# Shaping a nanobody around a target tryptophan

A tryptophan, with its broad double ring, sits on one helix of our target, a bacterial DUF4911 domain-containing protein. Our binder is a 117-residue nanobody modelled against that helix and its neighbours.

Target sequence: MKSKNWLIQLPRDKIAFFQWVIEAHDGLAQFRTVDPYKAIIKLMVPPGSESDLEELISHLAKEMGFEISFIHKK

Starting nanobody: QVQLVESGGGLVQPGGSLRLSCAASRSISSLAGTGWYRQAPGKERESVASHYGPFGPKYADSVKGRFTISRDNAKNTVYLQMNSLKPEDTAVYYCTTLQEGQDRRSWGQGTQVTVSS

Structure prediction before any mutation:
Amino acid sequence: MKSKNWLIQLPRDKIAFFQWVIEAHDGLAQFRTVDPYKAIIKLMVPPGSESDLEELISHLAKEMGFEISFIHKK
Amino acid sequence: QVQLVESGGGLVQPGGSLRLSCAASRSISSLAGTGWYRQAPGKERESVASHYGPFGPKYADSVKGRFTISRDNAKNTVYLQMNSLKPEDTAVYYCTTLQEGQDRRSWGQGTQVTVSS
Repeated sequence: MKSKNWLIQLPRDKIAFFQWVIEAHDGLAQFRTVDPYKAIIKLMVPPGSESDLEELISHLAKEMGFEISFIHKK
Repeated sequence: QVQLVESGGGLVQPGGSLRLSCAASRSISSLAGTGWYRQAPGKERESVASHYGPFGPKYADSVKGRFTISRDNAKNTVYLQMNSLKPEDTAVYYCTTLQEGQDRRSWGQGTQVTVSS
């Protein structure tokens, strides 16, 4: 069972906040910034965490009023 | 950039309590978040407590019910109350903050907490 890589684009001024949220949820995903200028980040998602992570992202986008674009989920 | 200075660490017996303070060098009234991380020897740094955005405080499972994050805006200070301390809580504790509109968090240099008989 291999971790999956999700590439995500979000507003540049939300990267640090999003990273903090991910880090505060133990074992949900690992965070890496791929392109800080274009605000592209990578989440390394353990098997079985996909639904919880999508739910968190959806909740965050709704509550904070910012958009998250999935580039790919492999 | 905000400079952060942690204090209140030390040596304490298991079951004891400590209150960590994190003094900010400038106003913290517009912070998007405050938090505490820790790093024990040979281990990766981990989140301990965070309070960010419109959400309530979030705690690591290992400290839930024992640690409480708070802040005093008039004193530009963030706190971590640590109760029922265990040897596993031994680590350097780091304060971190995120100002609104900034793309990087500020970090303190850390304060050592040692829980030992």

Every structure and outcome here is a computed prediction about the interface, not a measurement. Numbering is sequential along each chain, without an antibody scheme.

The tryptophan is target W20. At the start, binder S50, Y52, T96, L98 and R105 gather around it, while binder Y37 and R105 make polar contacts with target E23. Each trial alters the baseline, meaning the best design so far, and substitutions are always in the binder.

## 1. Position 53

Problem: What happens to binding with G to L at position 53?

Solution: It likely stays put. G53, in CDR2, only grazes target F17. Leucine offers more nonpolar surface, but the variant has no reliable pose, so its contacts are unknown. The baseline stays.

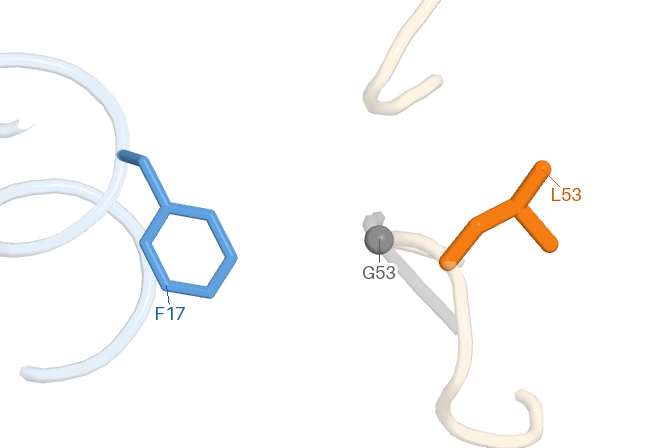
G to L at position 53 near target F17, with the old side chain gray, the new one orange and target residues blue. Only one of the repeated predictions is pictured each time, with dashes for its possible hydrogen bonds; the text follows the consensus of the predictions, so the two can differ.

## 2. Positions 30 and 32

Problem: Can I order S to G at position 30 plus A to L at position 32 without losing binding?

Solution: Yes, binding is predicted to improve. Neither original CDR1 residue holds a steady contact, nor does G30, but L32 reaches target F17. Leucine against an aromatic ring is a plausible source of the gain, though neither substitution is tested alone. Binder D61 also ends up near the similarly charged target D26. Both substitutions enter the baseline.

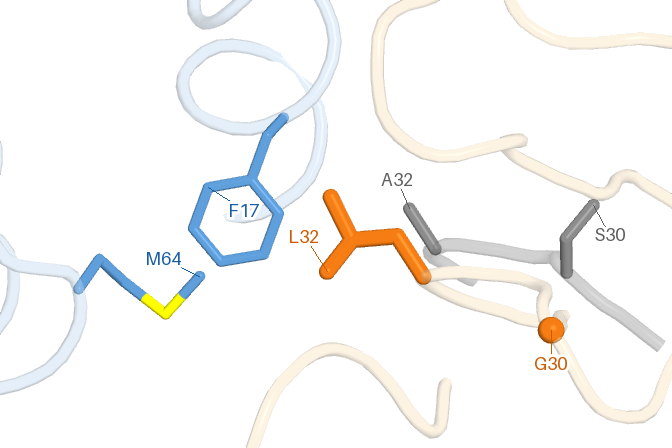
A to L at position 32 and S to G at position 30, with target F17 and M64.

## 3. Position 35

Problem: How would you characterise binding with G to D at position 35?

Solution: Severely impaired, by prediction. G35 in CDR1 lies just within reach of target W20, and the variant finds no convincing pose. Aspartate may crowd the ring while burying a charge. We keep glycine.

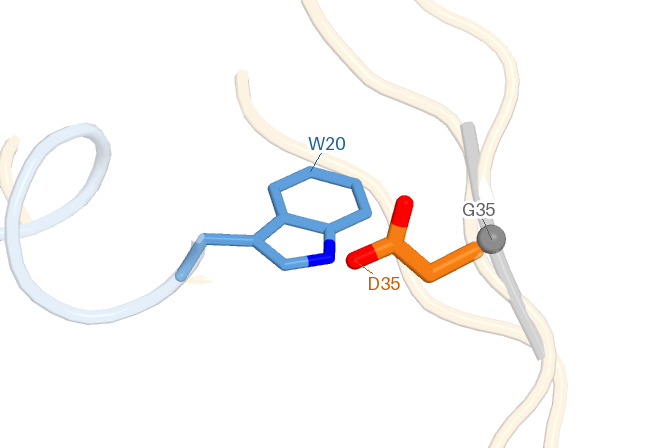
G to D at position 35, overlaid on the earlier pose beside target W20.

## 4. Position 52

Problem: Does R in place of Y at position 52 make a better binder than the baseline?

Solution: No, it is predicted to be far poorer. Y52 in CDR2 covers target F17, W20, V21 and A24. With arginine, the placement becomes uncertain, probably because this nonpolar patch offers a charge little in return. We keep tyrosine.

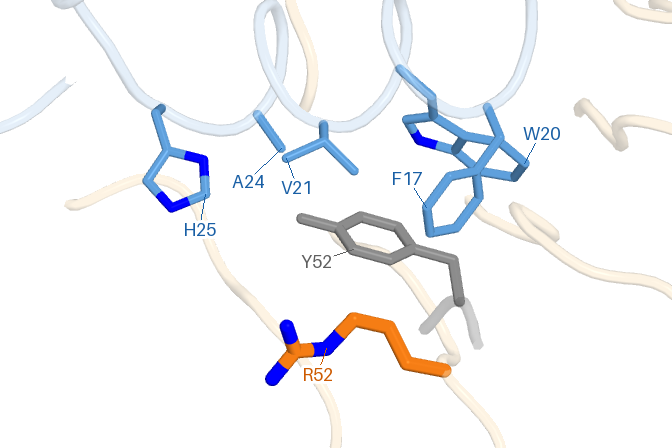
Y to R at position 52, overlaid on the earlier pose with target F17, W20, V21, A24 and H25.

## 5. Positions 54 and 96

Problem: How does P to W at position 54 plus T to Y at position 96 bind compared with the baseline?

Solution: Its modelled binding is much weaker. P54 in CDR2 rests on target M64, and T96 in CDR3 on target W20. The variant has no dependable pose. Either large ring could be too bulky, and we adopt neither.

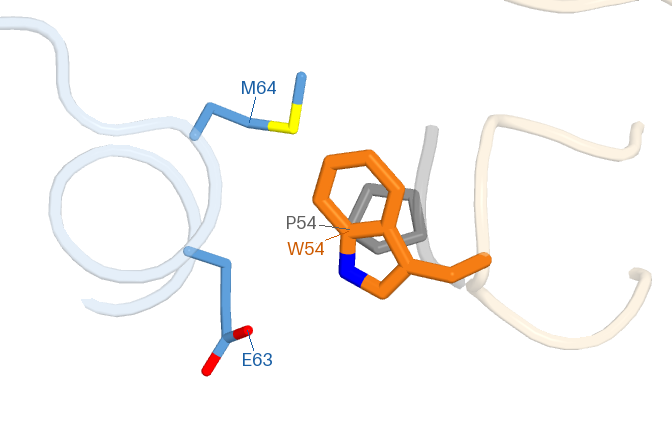
P to W at position 54, overlaid on the earlier pose with target E63 and M64.

## 6. Positions 34 and 58

Problem: Would T to M at position 34 plus K to V at position 58 tighten or loosen the grip?

Solution: Loosen it greatly, the prediction says. T34 in CDR1 skims target W20, while K58 in CDR2 lies against target A24 and H25. No clear pose emerges, and this pair alone cannot tell us which substitution is responsible. The baseline stands.

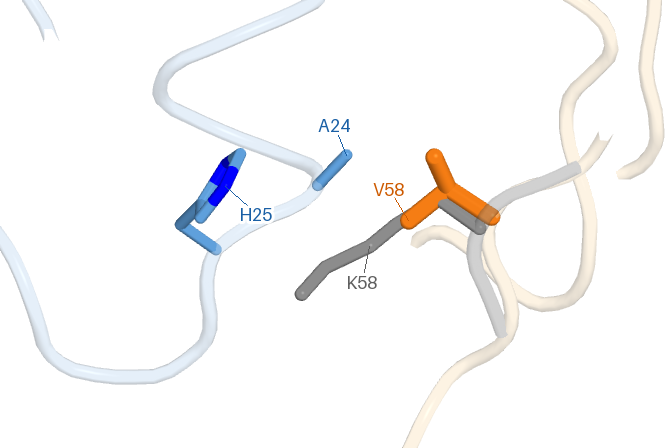
K to V at position 58, overlaid on the earlier pose with target A24 and H25.

## 7. Position 58

Problem: What happens to binding with only K to V at position 58?

Solution: It likely holds level. V58 touches target A24 and H25 just as lysine does, so the charge seems dispensable. Binder Y52 loses contact with target W20 and A24, and binder D103 loses its salt bridge to target R12, at little apparent cost. This points to methionine 34 as the trouble in trial 6. The baseline is unchanged.

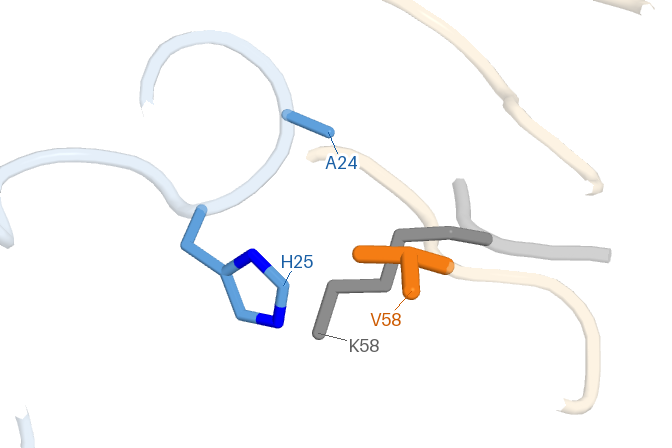
K to V at position 58, with target A24 and H25.

## 8. Positions 54 and 96

Problem: Can I order P to Y at position 54 plus T to L at position 96 without losing binding?

Solution: No, binding likely drops. Proline's contact with target M64 and threonine's with target W20 give way to an uncertain pose. As in trial 5, both side chains grow, which suggests limited room at one or both sites. We discard the pair.

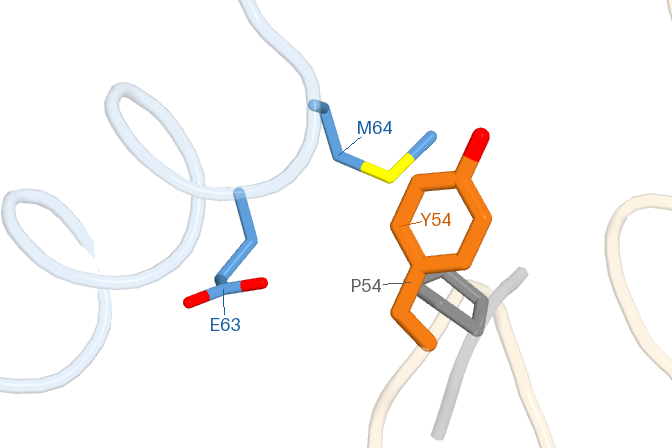
P to Y at position 54, with target E63 and M64.

## 9. Positions 52, 55, 58 and 105

Problem: How would you characterise Y to E at position 52, F to K at position 55, K to L at position 58 and R to L at position 105 together?

Solution: Predicted binding is badly impaired, with no trustworthy pose. Charges replace Y52 on the nonpolar patch and CDR2's F55, which touches target H59, L60, E63 and M64. Leucines replace K58, beside target A24 and H25, and CDR3's R105, which forms a salt bridge with target E23. Several of these could hurt, and none is kept.

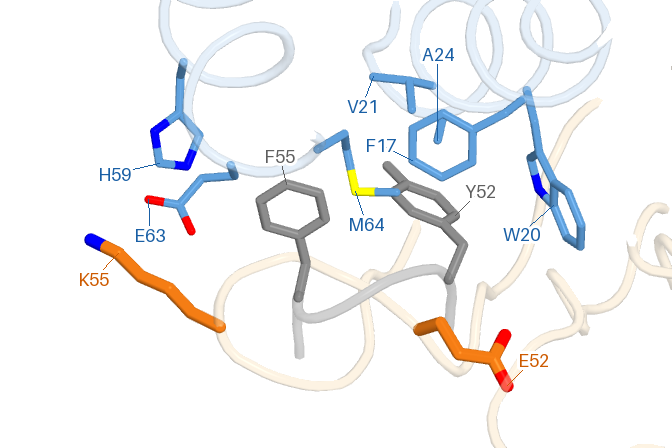
Y to E at position 52 and F to K at position 55, overlaid on the earlier pose with target F17, W20, V21, A24, H59, E63 and M64.

## 10. Position 104

Problem: Does R to N at position 104 make a better binder?

Solution: No, the two are predicted to be on par. Both residues merely brush target A16, so this CDR3 position seems peripheral. The baseline keeps arginine.

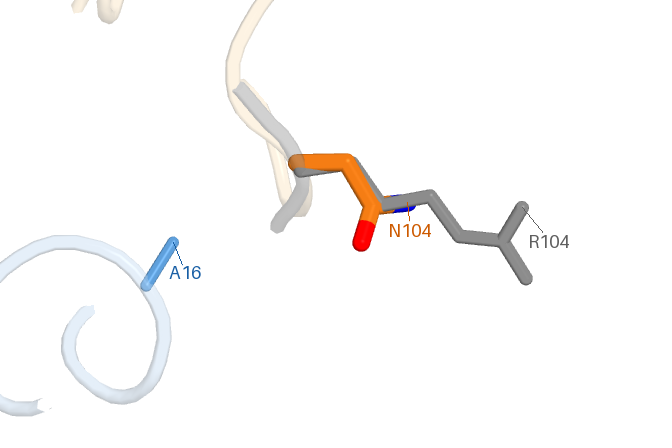
R to N at position 104, with target A16.

## 11. Position 32

Problem: How does L to I at position 32 compare with the baseline?

Solution: It is expected to bind about as well. Both isomers lean on target F17, suggesting that nonpolar bulk matters more here than exact branching. Leucine stays.

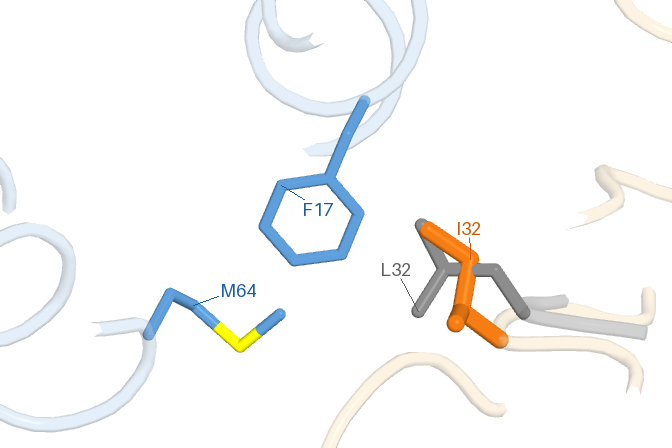
L to I at position 32, with target F17 and M64.

## 12. Positions 35 and 52

Problem: Would G to M at position 35 plus Y to D at position 52 tighten or loosen the grip?

Solution: It would likely loosen it sharply. No credible pose remains. Methionine adds bulk where glycine skirts target W20, and aspartate puts a charge where tyrosine covers target F17, W20, V21 and A24. Either could explain the loss, and both are dropped.

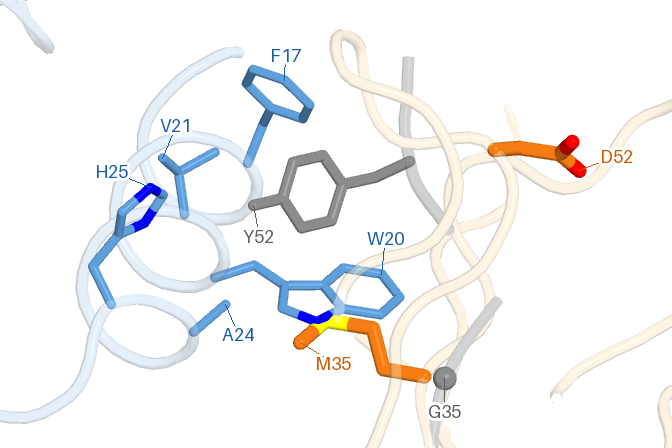
Y to D at position 52 and G to M at position 35, overlaid on the earlier pose with target F17, W20, V21, A24 and H25.

## 13. Position 55

Problem: What happens to binding with F to Y at position 55?

Solution: It likely changes little. Tyrosine stays against target H59 and adds a hydrogen bond to it, but gives up target L60, E63 and M64. Binder D103's salt bridge to target R12 also goes. Gains and losses may cancel, and phenylalanine remains.

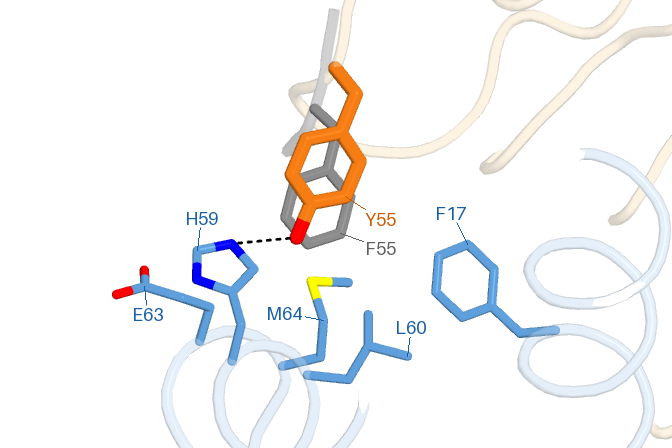
F to Y at position 55, with target F17, H59, L60, E63 and M64.

## 14. Positions 34 and 52

Problem: Can I order T to V at position 34 plus Y to L at position 52 without losing binding?

Solution: Yes, predicted binding improves. V34, about the size of threonine, still just brushes target W20. L52 keeps target F17, W20 and V21 but releases A24, so the patch apparently accepts a smaller, nonaromatic hydrophobe.

Nearby, binder F55 trades target E63 for L56, and binder P54 picks up E63. Binder S50 stops pressing on target W20, and the salt bridge from binder D103 to target R12 is lost. Neither substitution can claim the gain alone, and both join the baseline.

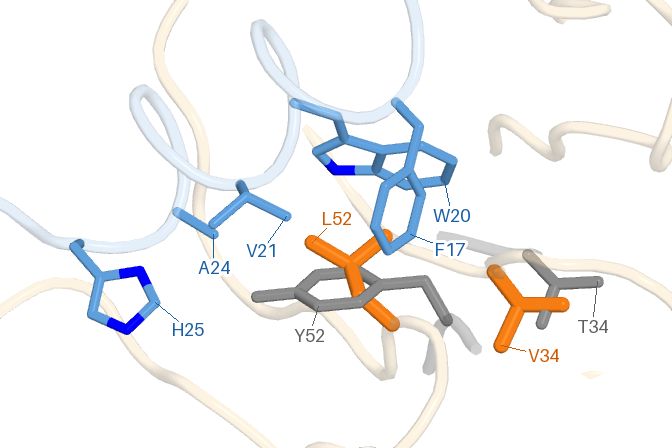
Y to L at position 52 and T to V at position 34, with target F17, W20, V21, A24 and H25.

## 15. Position 55

Problem: How would you characterise binding with F to L at position 55?

Solution: Improved, according to the prediction. F55 now touches target V21, L56, H59 and L60. Leucine keeps the three aliphatic partners and leaves H59, while binder S50 settles back against target W20. The smaller side chain probably fits this greasy hollow better. L55 is carried forward.

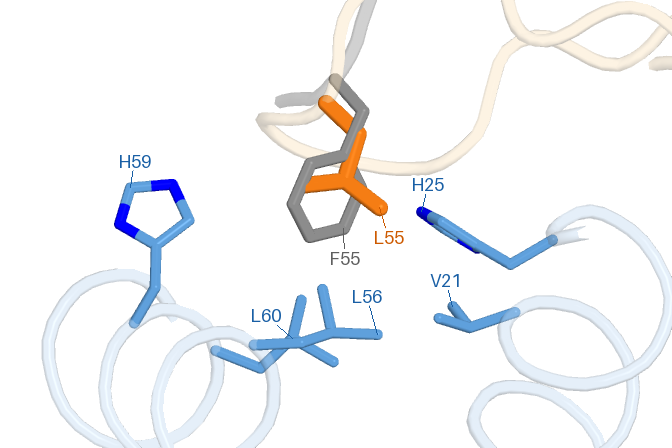
F to L at position 55, with target V21, H25, L56, H59 and L60.

## 16. Positions 53, 54, 58 and 104

Problem: Do G to L at position 53, P to A at position 54, K to V at position 58 and R to E at position 104 together make a better binder?

Solution: Yes, it is the better binder in the prediction. Where glycine grazes target F17, L53 spans F17 and M64. A54 keeps target M64, leaves E63 and forms a backbone hydrogen bond to H59. Unlike proline, alanine has a backbone NH and lets the loop flex. V58 adds target A24 to lysine's H25 contact, and E104 has no lasting contact.

L53 and V58 were each neutral in earlier designs, so context may matter, but no single substitution earns the credit. All four enter the baseline.

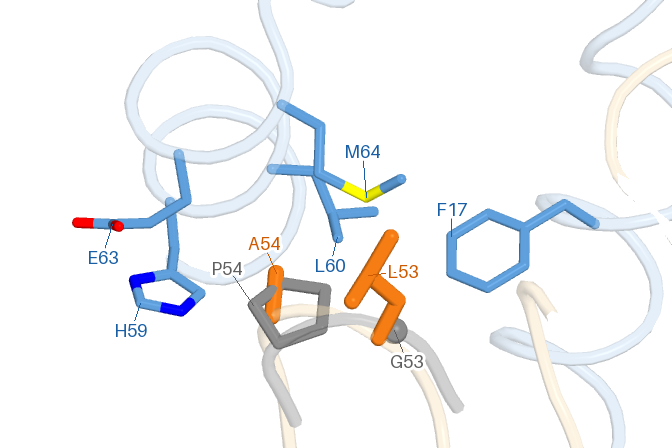
P to A at position 54 and G to L at position 53, with target F17, H59, L60, E63 and M64.

## 17. Positions 50 and 58

Problem: How does S to F at position 50 plus V to F at position 58 compare with the baseline?

Solution: It is predicted to bind far more weakly. S50 in CDR2 touches and hydrogen-bonds to target W20, whereas F50 does neither and meets target A24. F58 keeps only target H25. Binder A54 and D61 lose their backbone hydrogen bonds to target H59 and D26, and binder L55 leaves target L56. The rings may push CDR2 out of place. We keep neither.

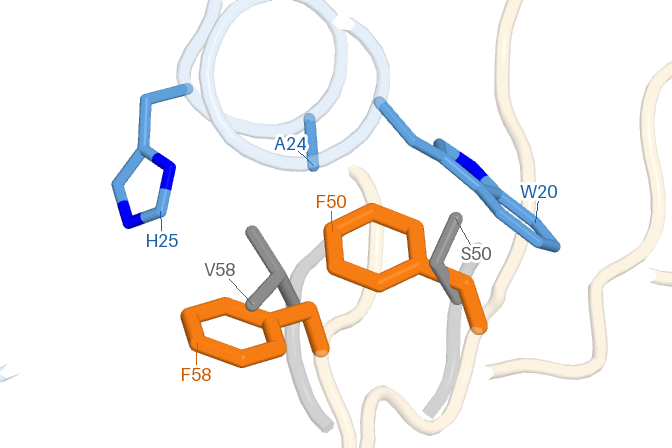
S to F at position 50 and V to F at position 58, with target W20, A24 and H25.

## 18. Positions 35 and 105

Problem: Would G to F at position 35 plus R to F at position 105 tighten or loosen the grip?

Solution: The modelled grip is far looser, with no settled pose. F35 may crowd target W20, which glycine only skims. R105 lies against that ring and pairs with target E23, a salt bridge phenylalanine cannot make. The two effects cannot be separated, and the baseline holds.

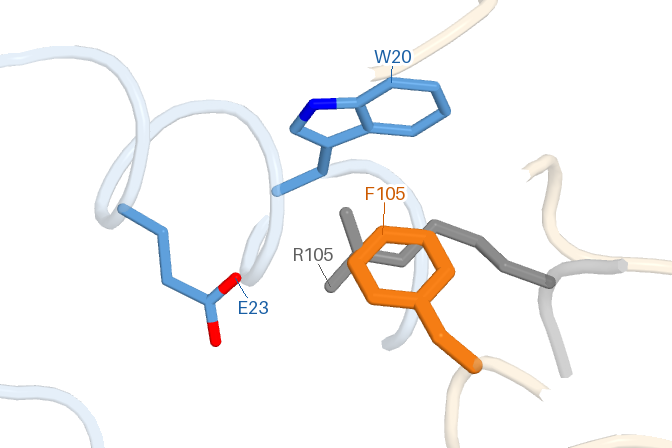
R to F at position 105, overlaid on the earlier pose with target W20 and E23.

## What this target wants

The best design comes from trial 16 and includes the substitutions from trials 2, 14 and 15. Its interface is confidently modelled, and its predicted binding is far better than the starting nanobody's.

Final nanobody: QVQLVESGGGLVQPGGSLRLSCAASRSISGLLGVGWYRQAPGKERESVASHLLALGPVYADSVKGRFTISRDNAKNTVYLQMNSLKPEDTAVYYCTTLQEGQDERSWGQGTQVTVSS

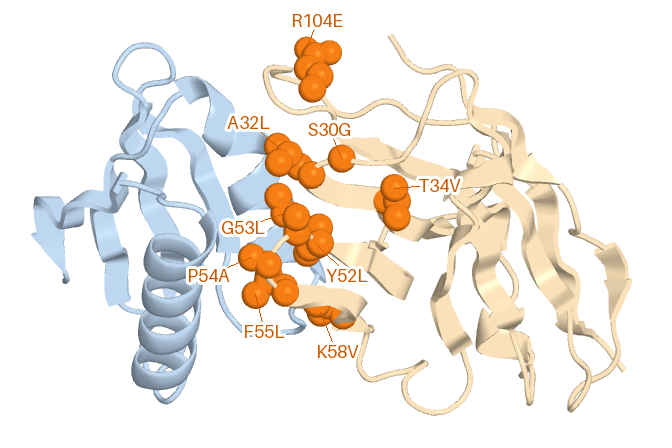
The final complex, with the target pale blue, the binder pale orange and side chains that differ from the start as orange spheres.

The predictions favor medium-sized aliphatic side chains on the target's nonpolar face. Binder position 32 takes leucine or isoleucine against target F17. Leucines at binder positions 52, 53 and 55 together cover target F17, W20, V21, L56, L60 and M64, supported by a small alanine at 54 and valine at 58.

They also favor keeping the binder's surround for target W20: hydrogen-bonding S50, compact T96, nonpolar L98, and Y37 and R105, which both engage target E23 as well. Binder E100 adds a salt bridge to target K14, though its value is untested, and position 104 appears tolerant.

Avoid charge at binder position 52, replacing G35, or a long side chain at 34. Be wary of large rings at 50, 54, 58 and 96, and of removing R105, although those warnings come only from combined substitutions.